User: The target is a type II toxin-antitoxin system RelE/ParE family toxin from Alphaproteobacteria.

Target sequence: MAKSRLEWREAARADLLAIVDYISDDNPDAALALLDDVEAKATQLVDNPKMYQAGRVAGTREMLVRKSYIVVYAEDARAVTILRVLHAAQMWPR

Starting antibody Fv, numbered sequentially along each chain: VH: QVQLVESGAEVKKPGSSVKVSCKASGGKLSLLTISWVRQAPGQGPEWMGGIIRFFDELKYAPKFQGRVTITADDFAGTVYMELSSLRSEDTAMYYCAKGRYSSNSLTFSVWGKGTTVTVSS VL: QSVLTQPPSVSAAPGQKVTISCSGSSSNIGSNGVSWYQQLPGTAPKLLIYDNSKRPSGIPDRFSGSKSGTSATLGITGLQTGDEADYYCGTRDSNDLLKIVFGGGTKLTVL

Folding the sequences together gives this model.
Amino acid sequence: MAKSRLEWREAARADLLAIVDYISDDNPDAALALLDDVEAKATQLVDNPKMYQAGRVAGTREMLVRKSYIVVYAEDARAVTILRVLHAAQMWPR
Amino acid sequence: QVQLVESGAEVKKPGSSVKVSCKASGGKLSLLTISWVRQAPGQGPEWMGGIIRFFDELKYAPKFQGRVTITADDFAGTVYMELSSLRSEDTAMYYCAKGRYSSNSLTFSVWGKGTTVTVSS
Amino acid sequence: QSVLTQPPSVSAAPGQKVTISCSGSSSNIGSNGVSWYQQLPGTAPKLLIYDNSKRPSGIPDRFSGSKSGTSATLGITGLQTGDEADYYCGTRDSNDLLKIVFGGGTKLTVL
């Protein structure tokens, strides 16, 4: 069993909270479902950190959630670190 | 729309404790960030602490560390703040407030009406 | 002992404009978006400005905000007697998702 930790960079935590706040304005159930989905998929990364393809930024990988959101993460022997949570249409890193 | 309602006003003696509730309606507590803010007469607001339910994250202002306890009941949709070892300077209006995040900011977008705690000998 | 510094009071006549300053540090205003709150007598604070300059729905455009470095400014034009209130700035501390620091407040008097 992998002993990697799941870590969230502050920017990623803020990203996710902002997305949830935005969705909750119109559809709280959809916001909750997104949260549950992100949490479940991020937890699975601990066991299989190279599961998703390399991201557009060197040293990162991108996990698609619900076709609309991209979780940007990095991994090493010690941890999986969630770096950002973006809407798929967002211009990033730009 | 999320609405926040604090429990009723309280009069307490020095050295005792007070527990204030904040019921959140029109939303799901698991999606909310709730903070407690107090305001002594004639003074500005002062952040006491808060909770982000999704991350199970709880923080207290250093000034109140050791005297304040924030808890939540998801079924009741309610957040609680307990302040112990009360002093006369704890006399204030106590608010709960819902945080709203954007990329680089946190704002208190919804406030309760507030509840008065009076500490008198 | 507010972390953010505001003038204690400002005043102006109806129809005029006023600005209210808020000074902080690199760890708060310098790194995070600034919010402004209006507190009418006997009421809870109400959000006026977020992310330095954005207005929530229902806030008229005569309220404006800006930030430069570690200082922020609330502007109010076309002053009305109903604008007489206390005004507070607030911002996040850069090292904490939950911690917010406030100004001590500015009392606006409309003469």

Model: All structures and binding outcomes here are computed predictions, not assay measurements.

User: Heavy Leu31 packs against target Val20, Pro28, Ala31, Leu32 and Leu35. Heavy Tyr101 covers target Leu17 and Ala18, with a backbone hydrogen bond to Asp21. Light Ser94 grazes target Glu10. Would heavy Leu31→Val + heavy Tyr101→Arg + light Ser94→Tyr make the complex more or less stable?

Model: Less stable, by prediction, so the starting design remains the parent. Heavy Val31 misses target Pro28, heavy Arg101 trades target Leu17 for Ala14, and light Tyr94 finds no steady partner. Thinner hydrophobic packing may be the cost.

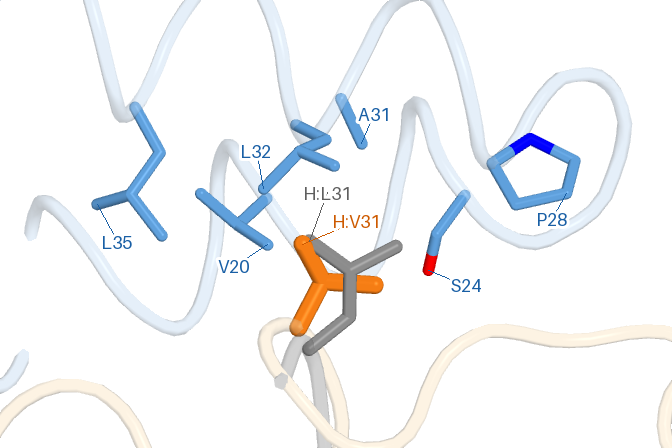
Heavy Leu31→Val near target Val20, Pro28 and Leu32, with the old side chain gray, the new one orange and the target blue. Dashes in these pictures mark polar contacts in a single prediction; the description keeps to bonds found in a majority of the models.

User: Heavy Ser30 brushes target Leu32 and Leu35, and heavy Glu57 forms a salt bridge with target Arg13. Does heavy Ser30→Leu + heavy Glu57→Val + heavy Tyr101→Leu give a better or worse binder?

Model: A worse one, as modelled. Heavy Leu30 adds little, uncharged heavy Val57 cannot keep the bridge, and heavy Leu101 holds target Leu17 but loses Ala18 and the Asp21 bond. The missing polar contacts probably matter.

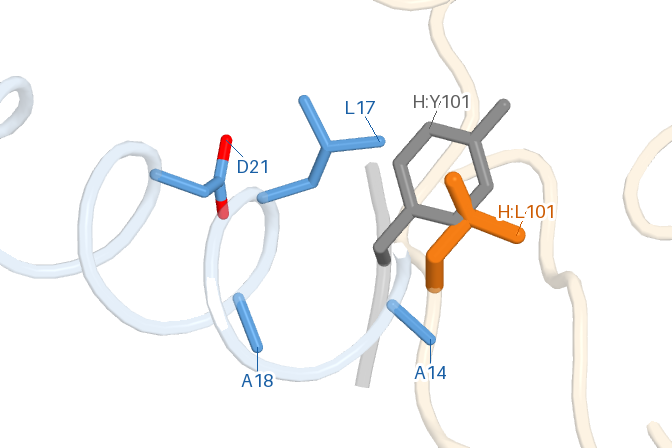
Heavy Tyr101→Leu beside target Leu17, Ala18 and Asp21.

User: Heavy Phe54 lies against target Leu16, Leu35 and Glu39, and light Leu97 against target Glu10, Arg13 and Ala14. Does heavy Phe54→His + heavy Tyr101→Leu + light Leu97→Val improve binding?

Model: No, predicted binding is far worse. Heavy His54 hydrogen-bonds to target Glu39 but leaves Leu16, heavy Leu101 again lacks the Asp21 bond, and light Val97 hardly reaches the target. The new bond seems poor compensation.

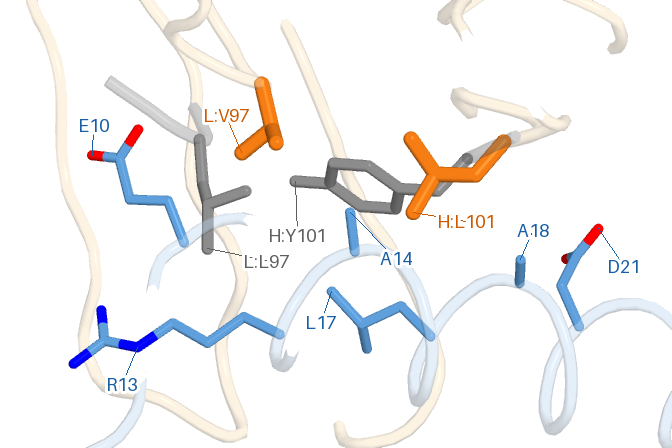
Heavy Tyr101→Leu and light Leu97→Val along target Glu10, Ala14 and Leu17.

User: Light Asp96 skims target Glu10. How would heavy Phe54→Tyr + heavy Tyr101→Arg + light Asp96→Gly fare against the parent?

Model: Likely far worse. Heavy Tyr54 keeps both target leucines and bonds to Glu39, heavy Arg101 retains the tyrosine's contacts, and light Gly96 still skims the target. The contacts do not explain this drop.

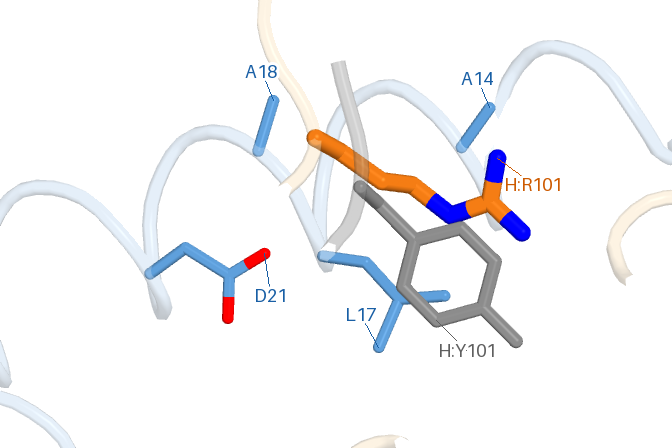
Heavy Tyr101→Arg near target Leu17, Ala18 and Asp21.

User: Heavy Arg100 rests on target Asp21 and forms a salt bridge with Asp25. What happens to stability with heavy Arg100→Tyr + heavy Tyr101→Asp + light Leu97→Ser?

Model: It is predicted to fall sharply, and no reliable bound arrangement emerges. Swapping a positive charge for a neighboring negative one near two target aspartates is plausibly unfavorable.

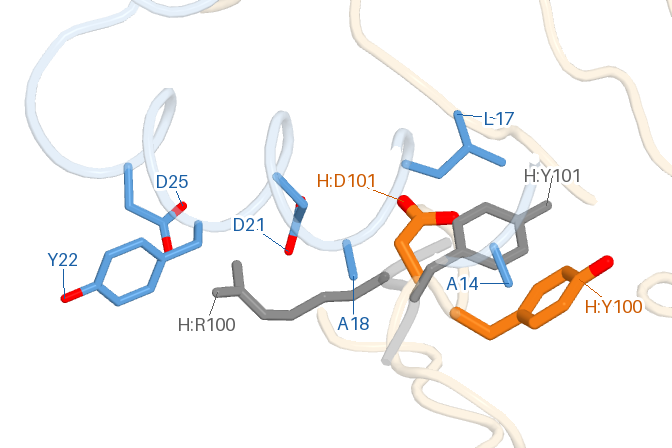
Heavy Arg100→Tyr and Tyr101→Asp with target Leu17, Asp21 and Asp25.

User: Heavy Ile52 contacts target Leu17, and heavy Phe55 spans target Trp8, Arg13, Leu16 and Leu17. Is heavy Ile52→Tyr + heavy Phe55→Ile + light Ser94→Lys a better or worse binder?

Model: Worse, in the prediction. Heavy Tyr52 keeps its contact, but heavy Ile55 loses both target leucines, perhaps lacking the ring's breadth. Light Lys94 engages nothing steadily, and heavy Lys28 loses its salt bridge to target Asp29.

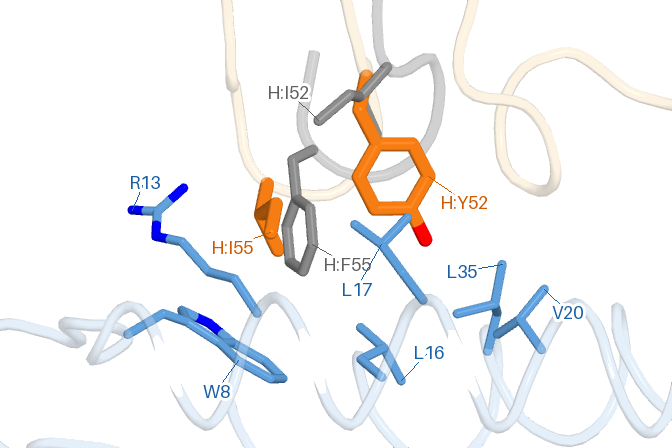
Heavy Phe55→Ile and Ile52→Tyr around target Trp8, Leu16 and Leu17.

User: Returning to those positions, does heavy Ser30→Thr + heavy Ile52→Leu + heavy Tyr101→Val make the antibody stick better?

Model: No, modelled binding is much weaker. Heavy Thr30 and Leu52 change little, while heavy Val101 loses target Ala18 and the Asp21 bond. Heavy Glu57 also ends up near target Glu10, where like charges may repel.

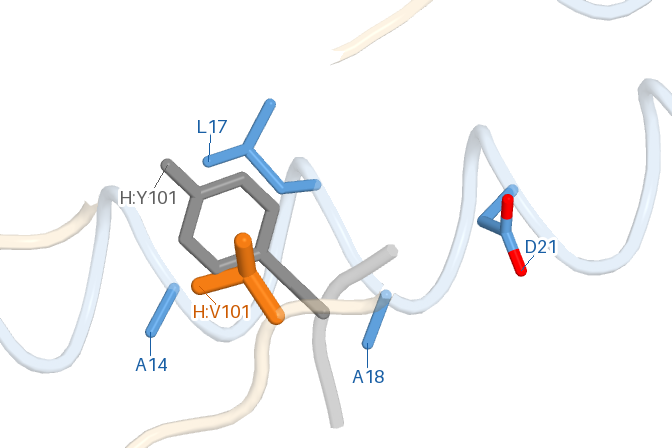
Heavy Tyr101→Val facing target Ala14, Leu17 and Asp21.

User: Heavy Ser102 just reaches target Ala18. How would heavy Phe54→Ile + heavy Ser102→Tyr + light Ser94→Val compare with the parent?

Model: Likely better, and this becomes the parent. Heavy Ile54 packs against target Leu17, Val20 and Leu35, leaving Leu16 and Glu39. Heavy Tyr102 stays marginal, and light Val94 has no steady contact. A branched aliphatic chain may suit that hydrophobic patch, though its contribution is not isolated.

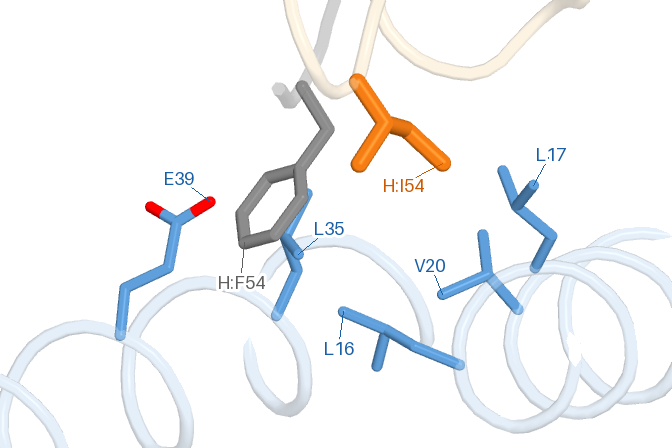
Heavy Phe54→Ile among target Leu17, Val20 and Leu35.

User: Heavy Leu58 and light Val94 have no steady target partners. Would heavy Leu58→Ile + heavy Arg100→Lys + light Val94→Ser change stability?

Model: It is predicted to stay about equal, so the parent stands. Heavy Lys100 preserves the contacts with target Asp21 and Asp25, suggesting either positive side chain serves. The other two remain unengaged.

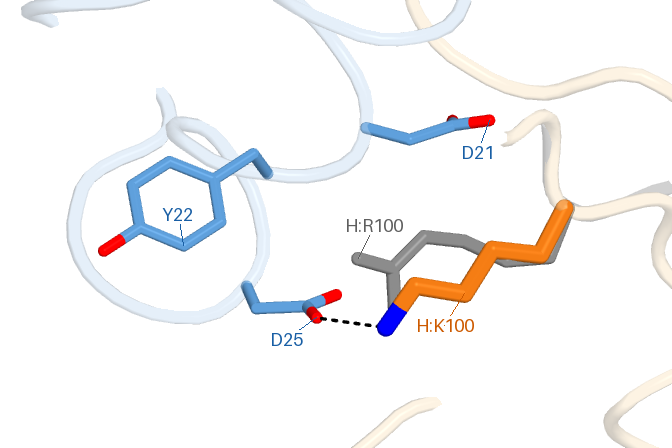
Heavy Arg100→Lys beside target Asp21 and Asp25.

User: Heavy Gly99 grazes target Asp21, and light Arg92, initially bridged to target Glu10, now only brushes it. Is heavy Gly99→Lys + heavy Arg100→Thr + light Arg92→Val better or worse?

Model: Worse, by prediction. Heavy Thr100 loses the target Asp25 bridge, and light Val92 loses touch. Heavy Lys99 forms no replacement bridge, so the charge's exact position seems to matter.

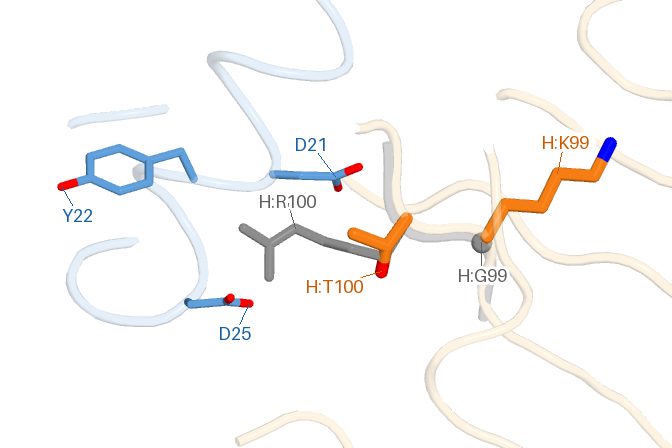
Heavy Arg100→Thr and Gly99→Lys near target Asp21 and Asp25.

User: Light Asn95 sits loosely against target Glu10. Does heavy Tyr101→Asp + light Arg92→Asn + light Asn95→Leu improve binding?

Model: No, computed binding is far weaker. Heavy Asp101 loses target Ala18 and the Asp21 bond, and its charge may be unwelcome there. Light Asn92 disengages, and light Leu95 remains peripheral.

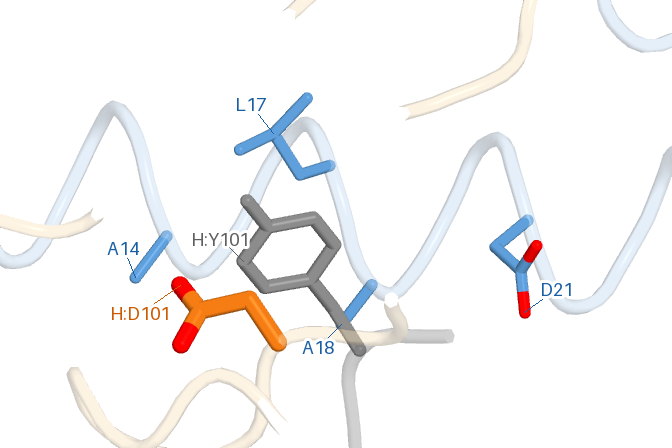
Heavy Tyr101→Asp near target Leu17, Ala18 and Asp21.

User: Heavy Ser103 skims target Ala18, while light Asn32 has no steady contact. How would heavy Ser103→Pro + light Asn32→Phe + light Asn95→Gly fare?

Model: Likely better, and all three carry forward into the new parent. Light Gly95 makes a backbone hydrogen bond to target Glu10, and light Arg92 regains its bridge there. Heavy Pro103 grazes target Asp15 and Ala18, while light Phe32 stays unengaged. Glycine's flexibility may let its loop settle, and proline may stiffen the heavy loop.

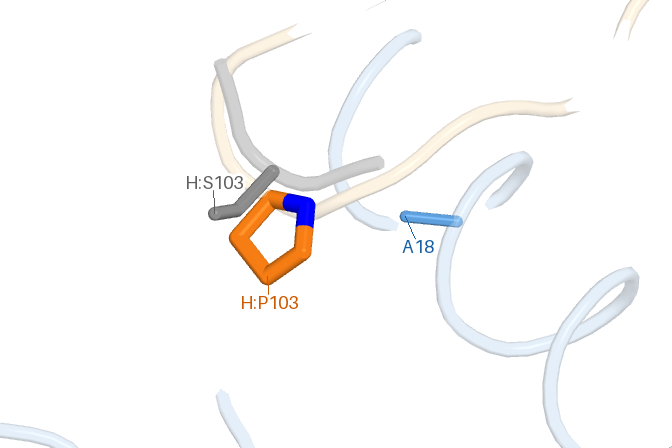
Heavy Ser103→Pro beside target Ala18.

User: Heavy Lys28 and Leu31 now both pack against target Pro28 and Leu32, with the lysine bridging to Asp29. Is the complex more or less stable with heavy Lys28→Ile + heavy Leu31→Tyr + heavy Tyr101→Lys?

Model: Far less stable, as modelled. Heavy Ile28 loses the bridge, heavy Tyr31 disengages, and heavy Ile54 and Phe55 slip off target Leu17. Heavy Lys101 keeps the tyrosine's contacts, so the damage may start in the first heavy loop.

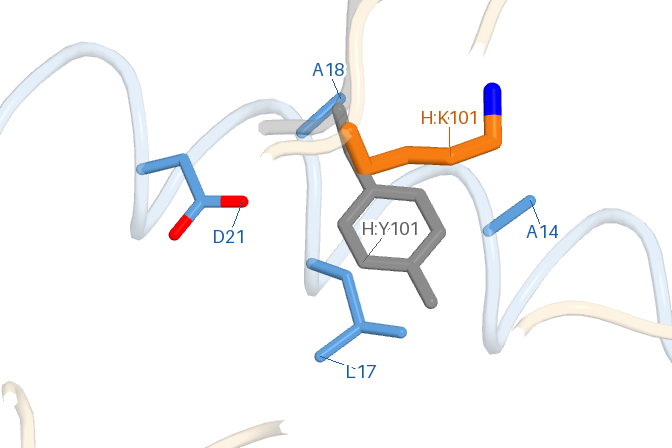
Heavy Tyr101→Lys against target Leu17, Ala18 and Asp21.

User: Heavy Glu57 and Arg100 still hold their bridges, and light Leu97 its packing. Does heavy Glu57→Asp + heavy Arg100→Ile + light Leu97→Tyr make a better or worse binder?

Model: A worse one, by prediction. Heavy Asp57 keeps its bridge and light Tyr97 adds target Leu17, but heavy Ile100 loses target Asp25. Light Arg92 and Gly95 release target Glu10, which heavy Lys59 picks up. The losses apparently outweigh the gains.

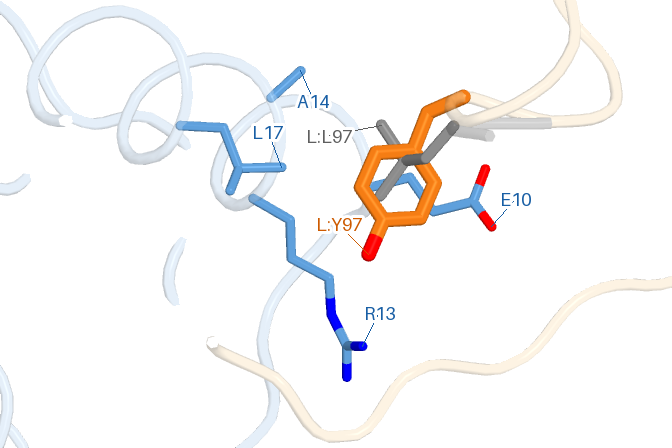
Light Leu97→Tyr over target Glu10, Arg13, Ala14 and Leu17.

User: With light Gly95 bonded to target Glu10 in the parent, does heavy Leu31→Ile + light Gly95→Asp + light Leu97→Trp strengthen binding?

Model: No, it is expected to weaken. Heavy Ile31 trades target Pro28 and Leu32 for Val20, and light Trp97 adds target Leu17. Light Asp95 loses the bond, possibly repelled by the glutamate.

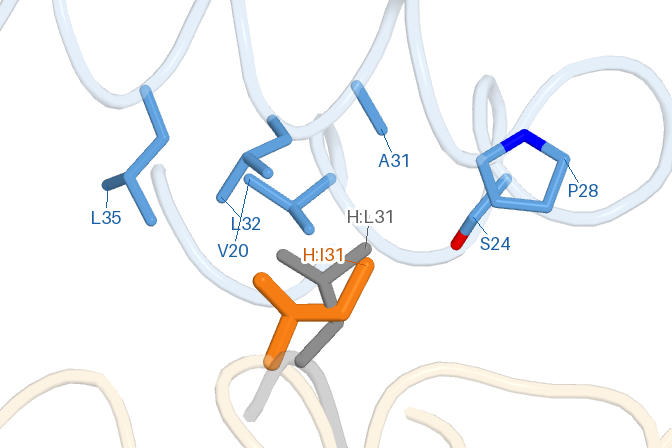
Heavy Leu31→Ile near target Val20, Pro28 and Leu32.

User: Heavy Ser30 grazes target Leu32, and light Arg92 bridges to target Glu10. How would heavy Ser30→Glu + heavy Arg100→Tyr + light Arg92→Tyr compare?

Model: Likely far worse. Heavy Glu30 packs against target Leu32, but both arginine bridges vanish, and light Gly95 and Leu97 lose contacts too. Tyrosines seem unable to replace positive charges facing this acidic surface.

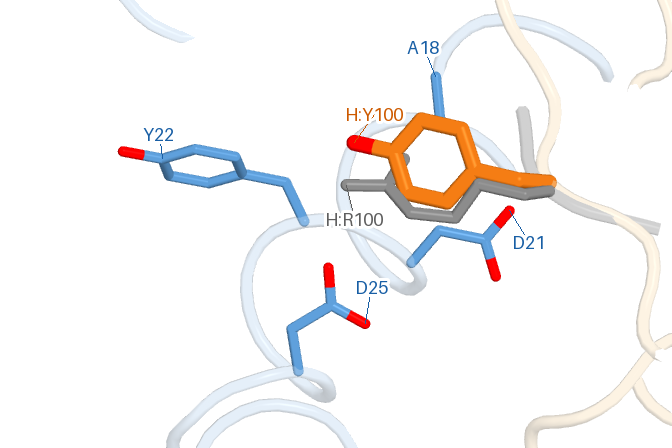
Heavy Arg100→Tyr near target Asp21 and Asp25.

User: Light Asp96 now has a backbone hydrogen bond to target Glu10. Would heavy Gly99→Ser + heavy Arg100→Ile + light Asp96→Glu raise or lower stability?

Model: Lower it, in the prediction. Heavy Ser99 only brushes target Asp21, heavy Ile100 lacks the Asp25 bridge, and light Glu96 loses its bond. Either loss could contribute.

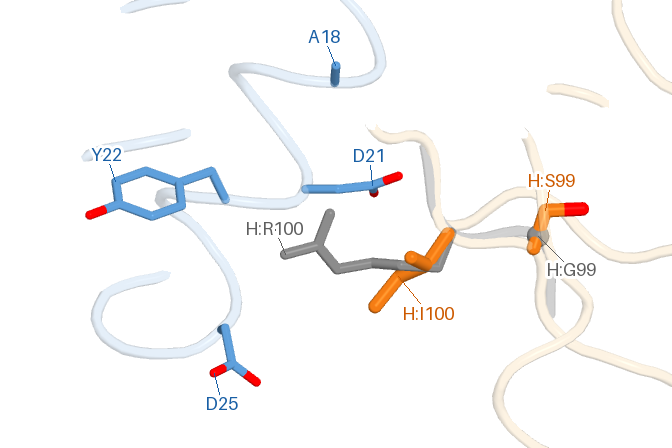
Heavy Arg100→Ile and Gly99→Ser beside target Asp21 and Asp25.

User: Heavy Ile54 covers target Leu17, Val20 and Leu35, and heavy Tyr102 skims target Ala18. Is heavy Ile54→Asn + heavy Arg100→Asn + heavy Tyr102→Trp better or worse?

Model: Far worse, as computed. Polar heavy Asn54 largely leaves the hydrophobic patch, heavy Asn100 cannot bridge to target Asp25, and heavy Trp102 adds nothing. Lost packing and lost charge probably compound.

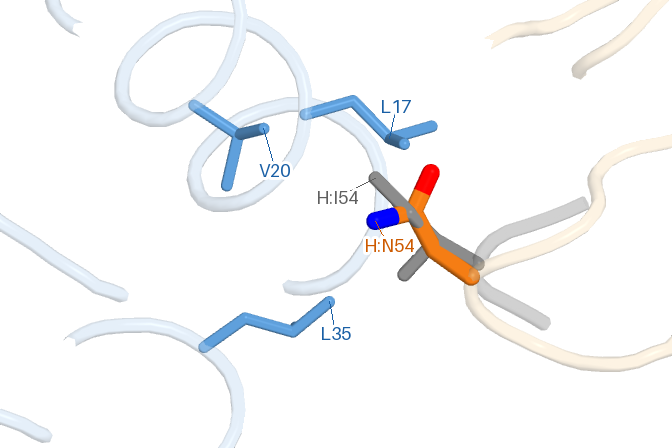
Heavy Ile54→Asn facing target Leu17, Val20 and Leu35.

User: Which design is best overall, and what does this target want?

Model: The best carries heavy Phe54→Ile + heavy Ser102→Tyr + heavy Ser103→Pro + light Asn32→Phe + light Ser94→Val + light Asn95→Gly. It is predicted to bind far better than the start, with a confidently modelled interface.

Its sequence: VH: QVQLVESGAEVKKPGSSVKVSCKASGGKLSLLTISWVRQAPGQGPEWMGGIIRIFDELKYAPKFQGRVTITADDFAGTVYMELSSLRSEDTAMYYCAKGRYYPNSLTFSVWGKGTTVTVSS VL: QSVLTQPPSVSAAPGQKVTISCSGSSSNIGSFGVSWYQQLPGTAPKLLIYDNSKRPSGIPDRFSGSKSGTSATLGITGLQTGDEADYYCGTRDVGDLLKIVFGGGTKLTVL

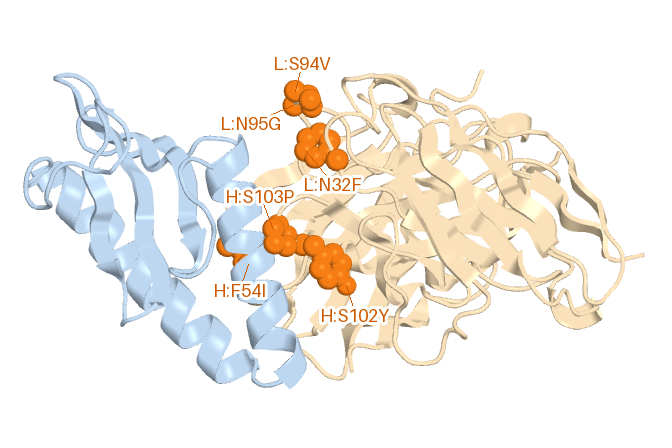
The final complex, with the target pale blue, the binder pale orange and side chains changed from the start as orange spheres.

The predictions favor hydrophobic packing on the target's helices: heavy Ile52, Ile54 and Phe55 around target Leu17, heavy Leu31 on target Pro28 and Leu32, and light Leu97 over target Ala14. Heavy Tyr101 covers target Leu17 and Ala18, and every design replacing it fares worse.

Around that core they favor matched charges: heavy Arg100 or Lys100 for target Asp25, heavy Lys28 for target Asp29, heavy Glu57 for target Arg13, and light Arg92 for target Glu10, supported by the backbones of light Gly95 and Asp96.

They disfavor neutral residues at heavy 100, polar ones at heavy 54, and acids at heavy 101 or light 95. Since substitutions always come in groups, each individual preference remains an inference.